Mutating a minibinder against a ferric uptake regulator

The target is a ferric uptake regulator family protein from Alteromonadaceae.

Target sequence: MNTMDARDFIQIAKNICEKTGSRLTETRQHMLEVLFTVETPKSAYELTDDYNRLVNSPIMAMSVYRILNFLASIRLVHHLHSINKYIICKHPIGRSEDQVPLFLICTSCQQIEEVAIAADLIYALSDHAESRGFISAGSQIELNSLCKKCQSNIHQHSPGDFNGQNPTNK

Starting binder: MSLKEKILKEILKYIPNLDKDGIQGVKDLYLYIDEGASPEDVERFFLEIVKDEFGDFKGSPEELAKFIKEEYKKEKEKNQ

Folding the sequences together gives this model.
């Protein structure tokens, strides 16, 4: 879902920063621009390399972590904790307070699908965790998945290839 | 006075009223020190955050960064 160009996204980011009492500084804007060019999640180290290659003013990895943490705190960027990677938010203004993000992470190609789901599902998961003595603090759900494209590759190489050889075929 | 208090006091001479971004910058600097970064890396990191995070900076960022580096060197030698 990339119906918005980078200039429109940057303007939205400026507005969000102003509303939260922050500034979209030059480095924050450059990081968003870098993230807008990538198609898969990237680690902070990969983004440091991308930033320093694409921006004339190189920065330290610690500065990249700080920028990413800020951008995640205002939900312009998503930190996918299960893989420790970052993606740009594709819907920076479209989620209500009674919804949480679900990230479907393809384990084969790392395609990400963000879905808004009812917060009641987080509460239900938290109830299960509490019944086992855990306190859950998460505000997003990440689910290892297989996208349609990679499902086609699996069917092409696995079920169709072995139907005649499967011992239980017969 | 602790190293962190010395650093903040000196920063406040240049930027008497830190905004939200400036406060976070100071916190991130403290974290980097706590993680054991070298004095030279702390100096460079501060220069990077002052360039973009501290709005109305009056004075020499390089002199403040050098002050931070030298105070951190002193504390590492004295305490460790």
């Amino acid at each position: 879902m990339n119906t918005m160009d980078a200039r429109d996204f940057i303007q939205i980011a400026k507005n969000i920063c102003e509303k939260t009492g922050s500034r979209l500084t030059e480095t924050r804007q450059h990081m968003l621009e870098v993230l807008f060019t990538v198609e898969t999640p990237k680690s902070a180290y990969e983004l440091t390399d991308d930033y320093n290659r694409l921006v004339n003013s190189p920065i330290m990895a610690m500065s990249v972590y700080r920028i990413l943490n800020f951008l995640a705190s205002i939900r312009l960027v998503h930190h996918l904790h299960s893989i420790n990677k970052y993606i740009i938010c594709k819907h920076p203004i479209g989620r209500s307070e009674d919804q949480v993000p679900l990230f479907l992470i393809c384990t084969s190609c790392q395609q990400i699908e963000e879905v808004a789901i009812a917060a009641d599902l987080i509460y239900a998961l938290s109830d299960h965790a509490e019944s086992r003595g855990f306190i859950s603090a998460g505000s997003q759900i990440e689910l290892n998945s297989l996208c349609k494209k990679c499902q086609s590759n699996i069917h092409q190489h696995s079920p169709g290839d072995f139907n005649g050889q499967n011992p239980t075929n017969k | 006075m602790s190293l962190k208090e010395k650093i903040l006091k000196e920063i406040l001479k240049y930027i008497p009223n830190l905004d939200k971004d400036g406060i976070q910058g100071v916190k991130d600097l403290y974290l980097y020190i706590d993680e054991g970064a070298s004095p030279e890396d702390v100096e460079r990191f501060f220069l990077e955050i002052v360039k973009d995070e501290f709005g109305d900076f009056k004075g020499s960022p390089e002199e403040l960064a050098k002050f931070i580096k030298e105070e951190y060197k002193k504390e590492k030698e004295k305490n460790q």

Every structure and change in binding described here is a prediction, and none has been measured.

Problem 1. In the binder's helix 3, F45 lies against target M62, S63 and R66, while loop residue F54 grazes target R23. What do F45->Y and F54->Q do to the starting design?

Solution. The pair is predicted to improve binding, and this design becomes the reference, which later rounds build on until one beats it. Y45 keeps the ring's contacts and adds target M60, while Q54 stays peripheral. Tyrosine seems the likelier contributor, but neither mutation is tested alone.

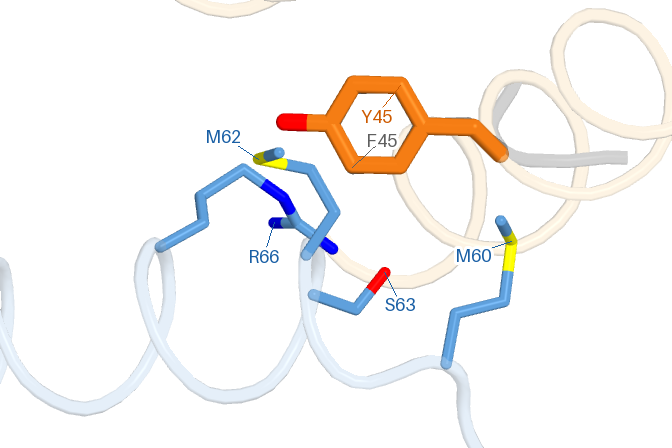
F45->Y beside target M60, M62, S63 and R66, with the old side chain gray, the new orange and the target's blue. In every panel, a dashed line is a polar contact in that particular model; the text counts only contacts that most of the models share.

Problem 2. Y32 in helix 2 touches target M60 and M62. In helix 3, D41 meets target M60, I49 meets target R66, and D52 bonds to target T25, T27 and R66. What follows from Y32->M, D41->I, I49->E and D52->N?

Solution. The variant is predicted to bind far worse and cannot be placed reliably. Losing D52's charge may contribute, among other causes.

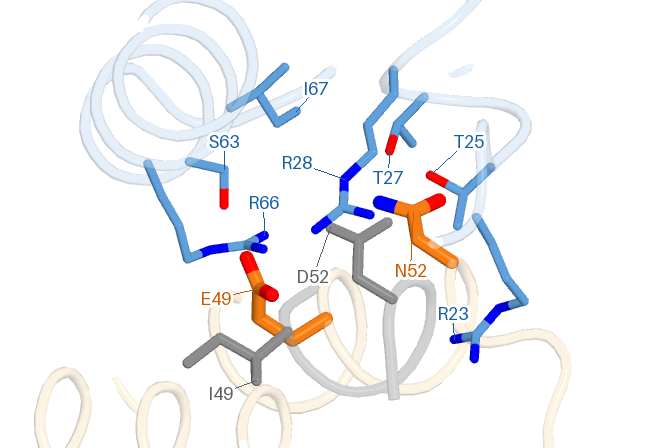
D52->N and I49->E, overlaid on the reference pose, near target T25, T27 and R66.

Problem 3. In helix 2, D28 rests on target R66 and Y30 has no steady partner. E53 in helix 3 makes a backbone hydrogen bond to target R23, and loop residue G55 is unengaged. How do D28->Y, Y30->F, E53->D and G55->P fare?

Solution. Together they are predicted to be helpful, and all four join the reference. D53 forms salt bridges with target R28 and R66, Y28 adds a hydrogen bond to target N69, and P55 meets target T25. F30 makes no steady contact. Proline may also stiffen the loop, where D56 now pairs with target R23.

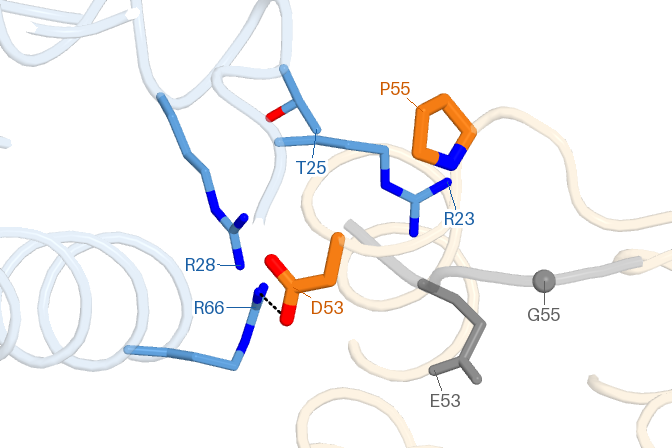
E53->D and G55->P near target R23, T25, R28 and R66, with the old binder overlaid on the new pose.

Problem 4. D52 now sits among target T25, T27, R66 and I67, and D56 pairs with target R23. What about D52->E and D56->L?

Solution. They are predicted to impair binding greatly. E52 keeps the threonines but loses target R66 and I67, and L56 disengages. The longer acid probably fits poorly, and leucine cannot replace a salt bridge.

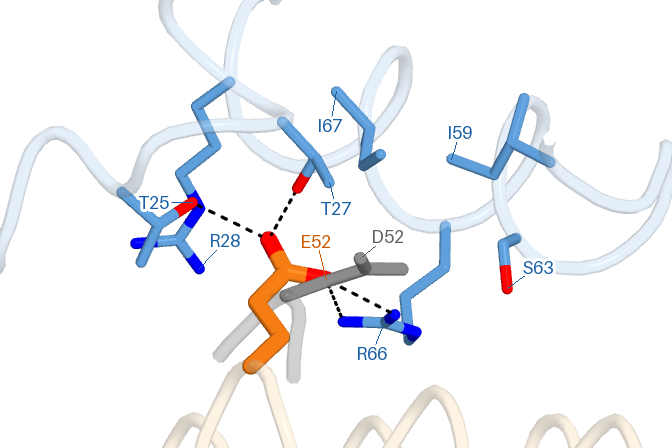
D52->E among target T25, T27, R66 and I67.

Problem 5. D21 in helix 2 grazes target S22 and R28. In helix 3, R44 touches target M60, I49 touches target R66, and E48 hydrogen-bonds to target S63 and the M60 backbone. What do D21->S, R44->I, E48->Q and I49->L do?

Solution. This design is predicted to bind much worse. The helix 3 replacements retain most contacts and S21 bonds to target R28, so local contacts explain little. D52 and D53 lose backbone hydrogen bonds, perhaps reflecting a shifted helix.

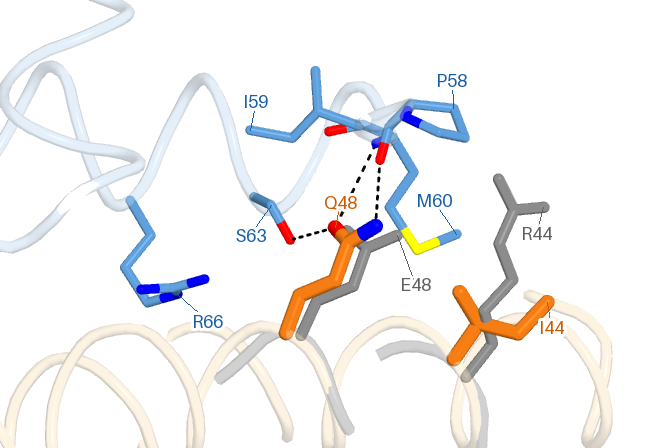
E48->Q and R44->I near target P58, I59, M60 and S63.

Problem 6. Y32 covers target M60 and M62, and K51 in helix 3 hydrogen-bonds to target S57. How does binding respond to Y32->F and K51->L?

Solution. The pair is predicted to be very harmful. F32 still meets both methionines, but L51 has no lasting contact. The lost lysine bond, the missing tyrosine hydroxyl or both could be responsible.

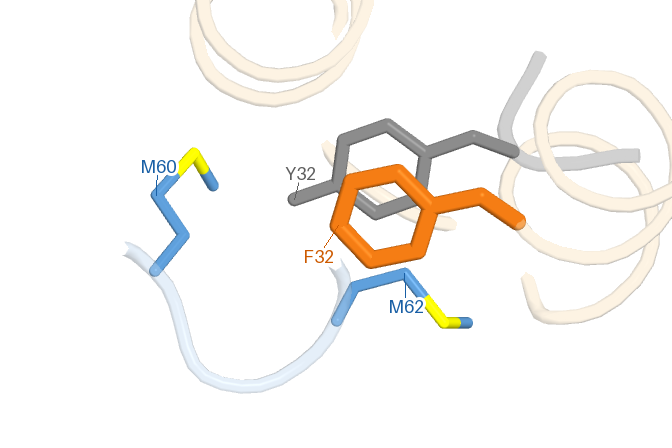
Y32->F beside target M60 and M62.

Problem 7. Y28 contacts target R66 and N69, Y32 both target methionines, R44 target M60, and K51 target S57. What comes of Y28->D, Y32->F, R44->K and K51->E?

Solution. The result is predicted to bind worse. F32 and K44 keep their partners, and D28 pairs with target R66. That salt bridge apparently cannot offset losses that include the hydrogen bonds to target N69 and S57.

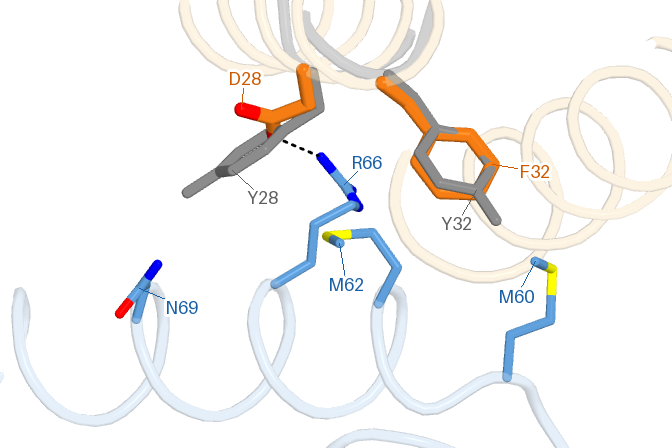
Y32->F and Y28->D near target M60, M62, R66 and N69.

Problem 8. R44, I49 and P55 lean on target M60, R66 and T25, respectively. What happens with R44->W, I49->D and P55->H?

Solution. They are predicted to impair binding severely, and no trustworthy complex emerges. Added bulk, a charge at nonpolar position 49 or a looser loop might each be at fault.

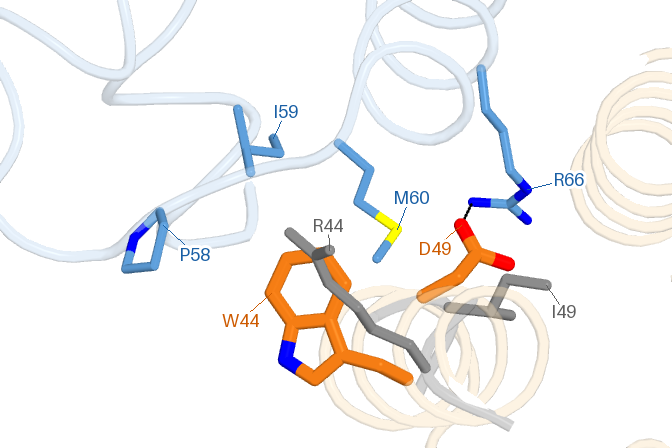
R44->W and I49->D near target I59, M60 and R66.

Problem 9. D21 grazes target R28, Y28 contacts target R66 and N69, Y45 spans target M60, M62, S63 and R66, and P55 touches target T25. How do D21->E, Y28->D, Y45->L and P55->Q fare?

Solution. The set is predicted to be harmful. E21 and D28 gain salt bridges to target R28 and R66, but L45 reaches only target M62 and Q55 leaves target T25. Lost packing seems to outweigh the added charge pairs.

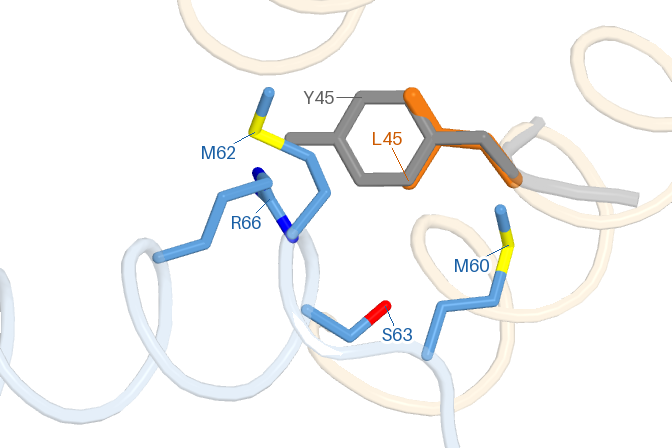
Y45->L beside target M60, M62, S63 and R66.

Problem 10. R44, Y45 and E48 gather around target M60, while D52 bonds to target T25, T27 and R66. What do R44->K, Y45->F, E48->Y and D52->L bring?

Solution. The variant is predicted to bind far worse, with its position uncertain. Replacing two hydrogen-bonding acids with bulkier, uncharged residues plausibly dismantles the polar network.

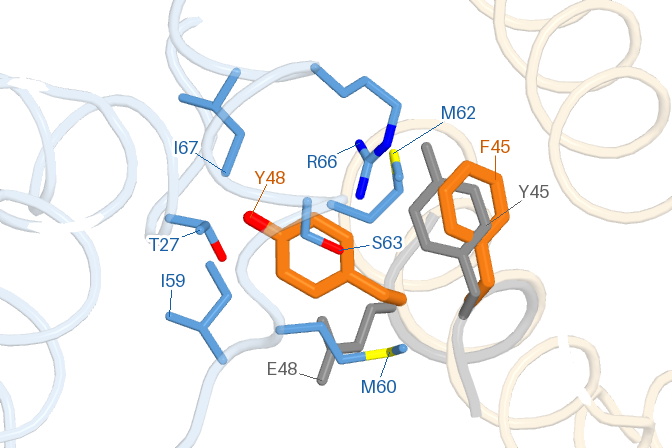
E48->Y and Y45->F, overlaid on the reference pose, near target M60, S63 and R66.

Problem 11. Y45 hydrogen-bonds to target R66. In the loop, Q54 grazes target R23, P55 touches target T25, and D56 pairs with target R23. What follows from Y45->L, Q54->Y, P55->K and D56->A?

Solution. These are predicted to be strongly harmful. L45 loses target R66, A56 loses target R23, and Y54 remains marginal. K55's new bond to the backbone of target G21 appears too little compensation.

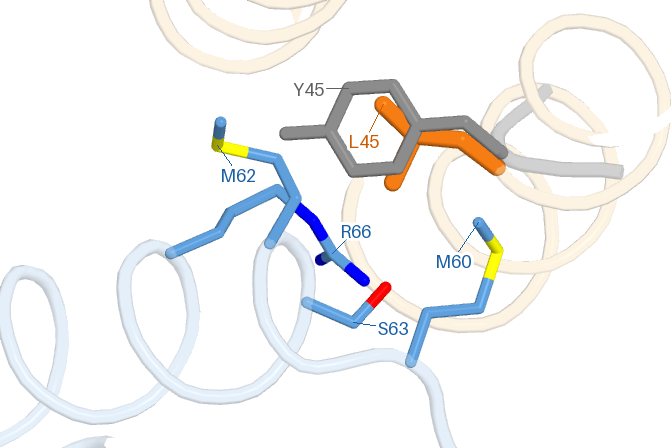
Y45->L with target M60, M62, S63 and R66.

Problem 12. Y32 touches target M60 and M62, and D53 bridges target R28 and R66. What about Y32->F and D53->K?

Solution. This pair is predicted to impair binding sharply, leaving no dependable pose. Lysine between two arginines is probably repelled, although F32, present in two earlier setbacks, may share the blame.

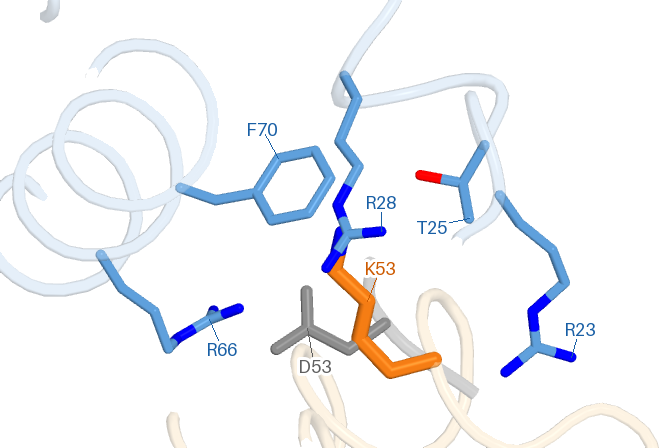
D53->K, overlaid on the reference pose, near target R28 and R66.

Problem 13. Along helix 2, D21 grazes target S22 and R28, L31 has no steady partner, and E35 just reaches target M62. What do D21->E, L31->K and E35->M do?

Solution. The design is predicted to bind better and becomes the reference. E21 forms a salt bridge with target R28, M35 settles against target M62, and K31 stays unengaged. A longer acid and a nonpolar neighbor for methionine both make sense, though their effects are not separated.

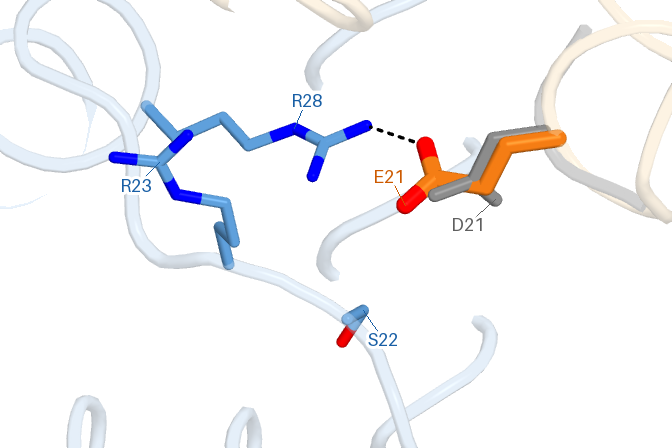
D21->E near target S22, R23 and R28.

Problem 14. M35 touches target M62, I49 touches target R66, and D56 pairs with target R23. How do M35->F, I49->D and D56->Y fare?

Solution. They are predicted to be very harmful. F35 scarcely reaches target M62 and Y56 loses the salt bridge, although D49 gains one with target R66. Aspartate, a poor helix former, may also unsettle K51 and D52, which each lose a hydrogen bond.

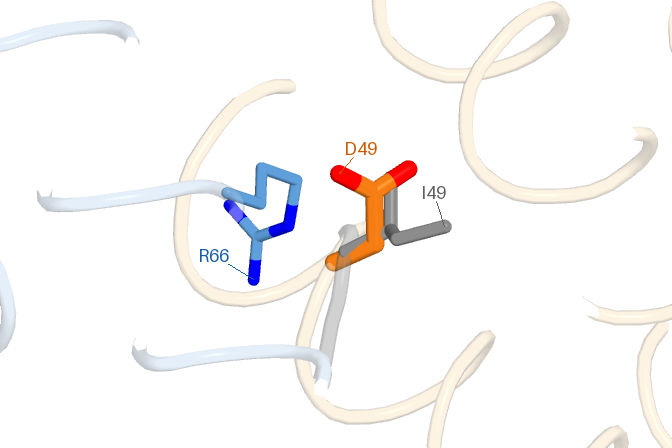
I49->D beside target R66.

Problem 15. Y45 spans target M60, M62, S63 and R66, while neighboring F46 and helix 4's K76 lack steady target contacts. What comes of Y45->L, F46->Y and K76->E?

Solution. The variant is predicted to bind much worse. L45 holds only the methionines, and Y46 and E76 remain off the interface. All three rounds with L45 lose ground, suggesting that leucine cannot match tyrosine's reach to target R66.

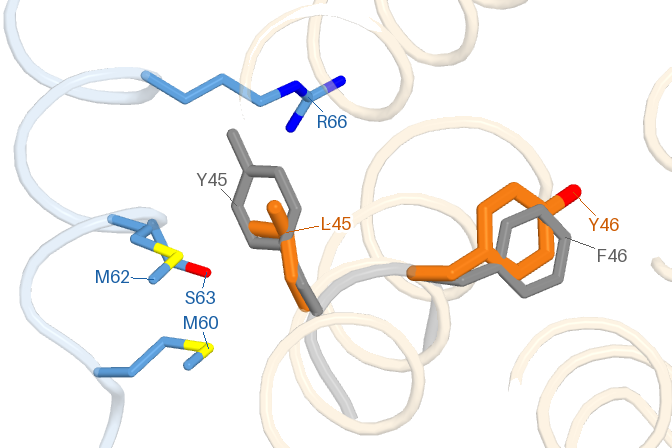
Y45->L and F46->Y with target M60, M62, S63 and R66.

Problem 16. I49 rests on target R66, and P55 on target T25. What happens with I49->K and P55->I?

Solution. They are predicted to impair binding greatly, and the binder's placement is unresolved. Lysine may repel target R66, while removing proline may relax the loop.

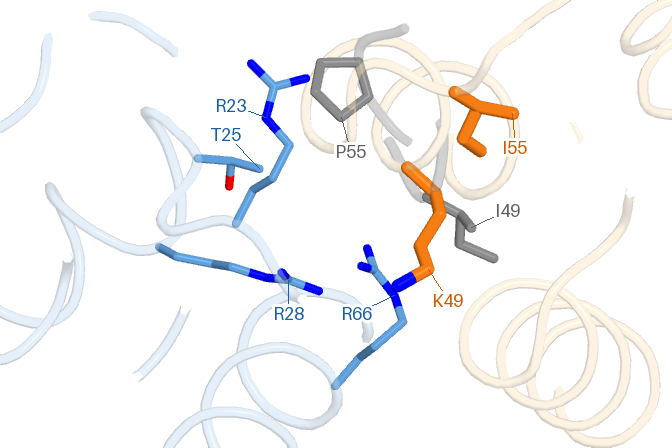
I49->K and P55->I, overlaid on the reference pose, near target T25 and R66.

Problem 17. Y28 contacts target R66 and N69, D41 touches target M60, and D53 bridges target R28 and R66. What do Y28->L, D41->Y and D53->Q bring?

Solution. This design is predicted to bind far worse, with no reliable complex to inspect. Losing D53's charge and Y28's hydrogen bond is a plausible explanation.

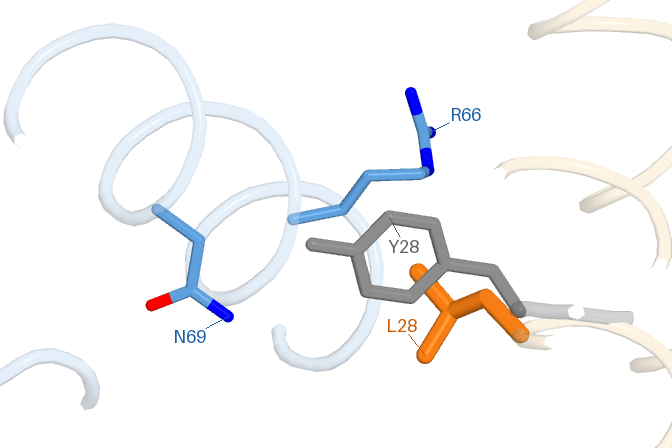
Y28->L, overlaid on the reference pose, near target R66 and N69.

The best design comes from round 13 and also carries the mutations of rounds 1 and 3. It is predicted to bind far better than the start, with a confidently modelled interface.

Final binder: MSLKEKILKEILKYIPNLDKEGIQGVKYLFKYIDMGASPEDVERYFLEIVKDDQPDFKGSPEELAKFIKEEYKKEKEKNQ

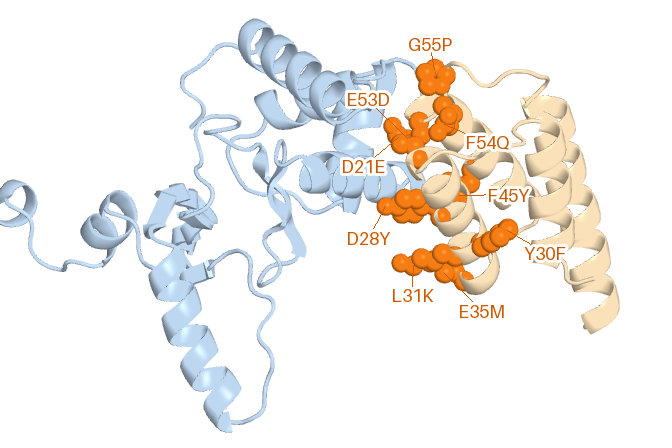
The final complex, with the target pale blue, the binder pale orange and side chains that differ from the start as orange spheres.

The predictions favor well-placed acids facing the target's arginines: E21 for R28, D52 for R66, D53 for both and D56 for R23. Around target M60 and M62 they favor the aromatic and nonpolar surfaces of Y32, M35 and Y45, with Y45 also bonding to target R66. Y28, E48 and K51 supply hydrogen bonds to target N69, S63 and S57, respectively, while I49 and P55 give nonpolar contact with target R66 and T25.

They disfavor leucine at binder position 45, charge at 49, a longer acid at 52, and removing the acids at 48, 52, 53 or 56. Because mutations always come in groups here, each preference is an inference. A new salt bridge is no guarantee of better predicted binding when packing or hydrogen bonds are lost alongside it.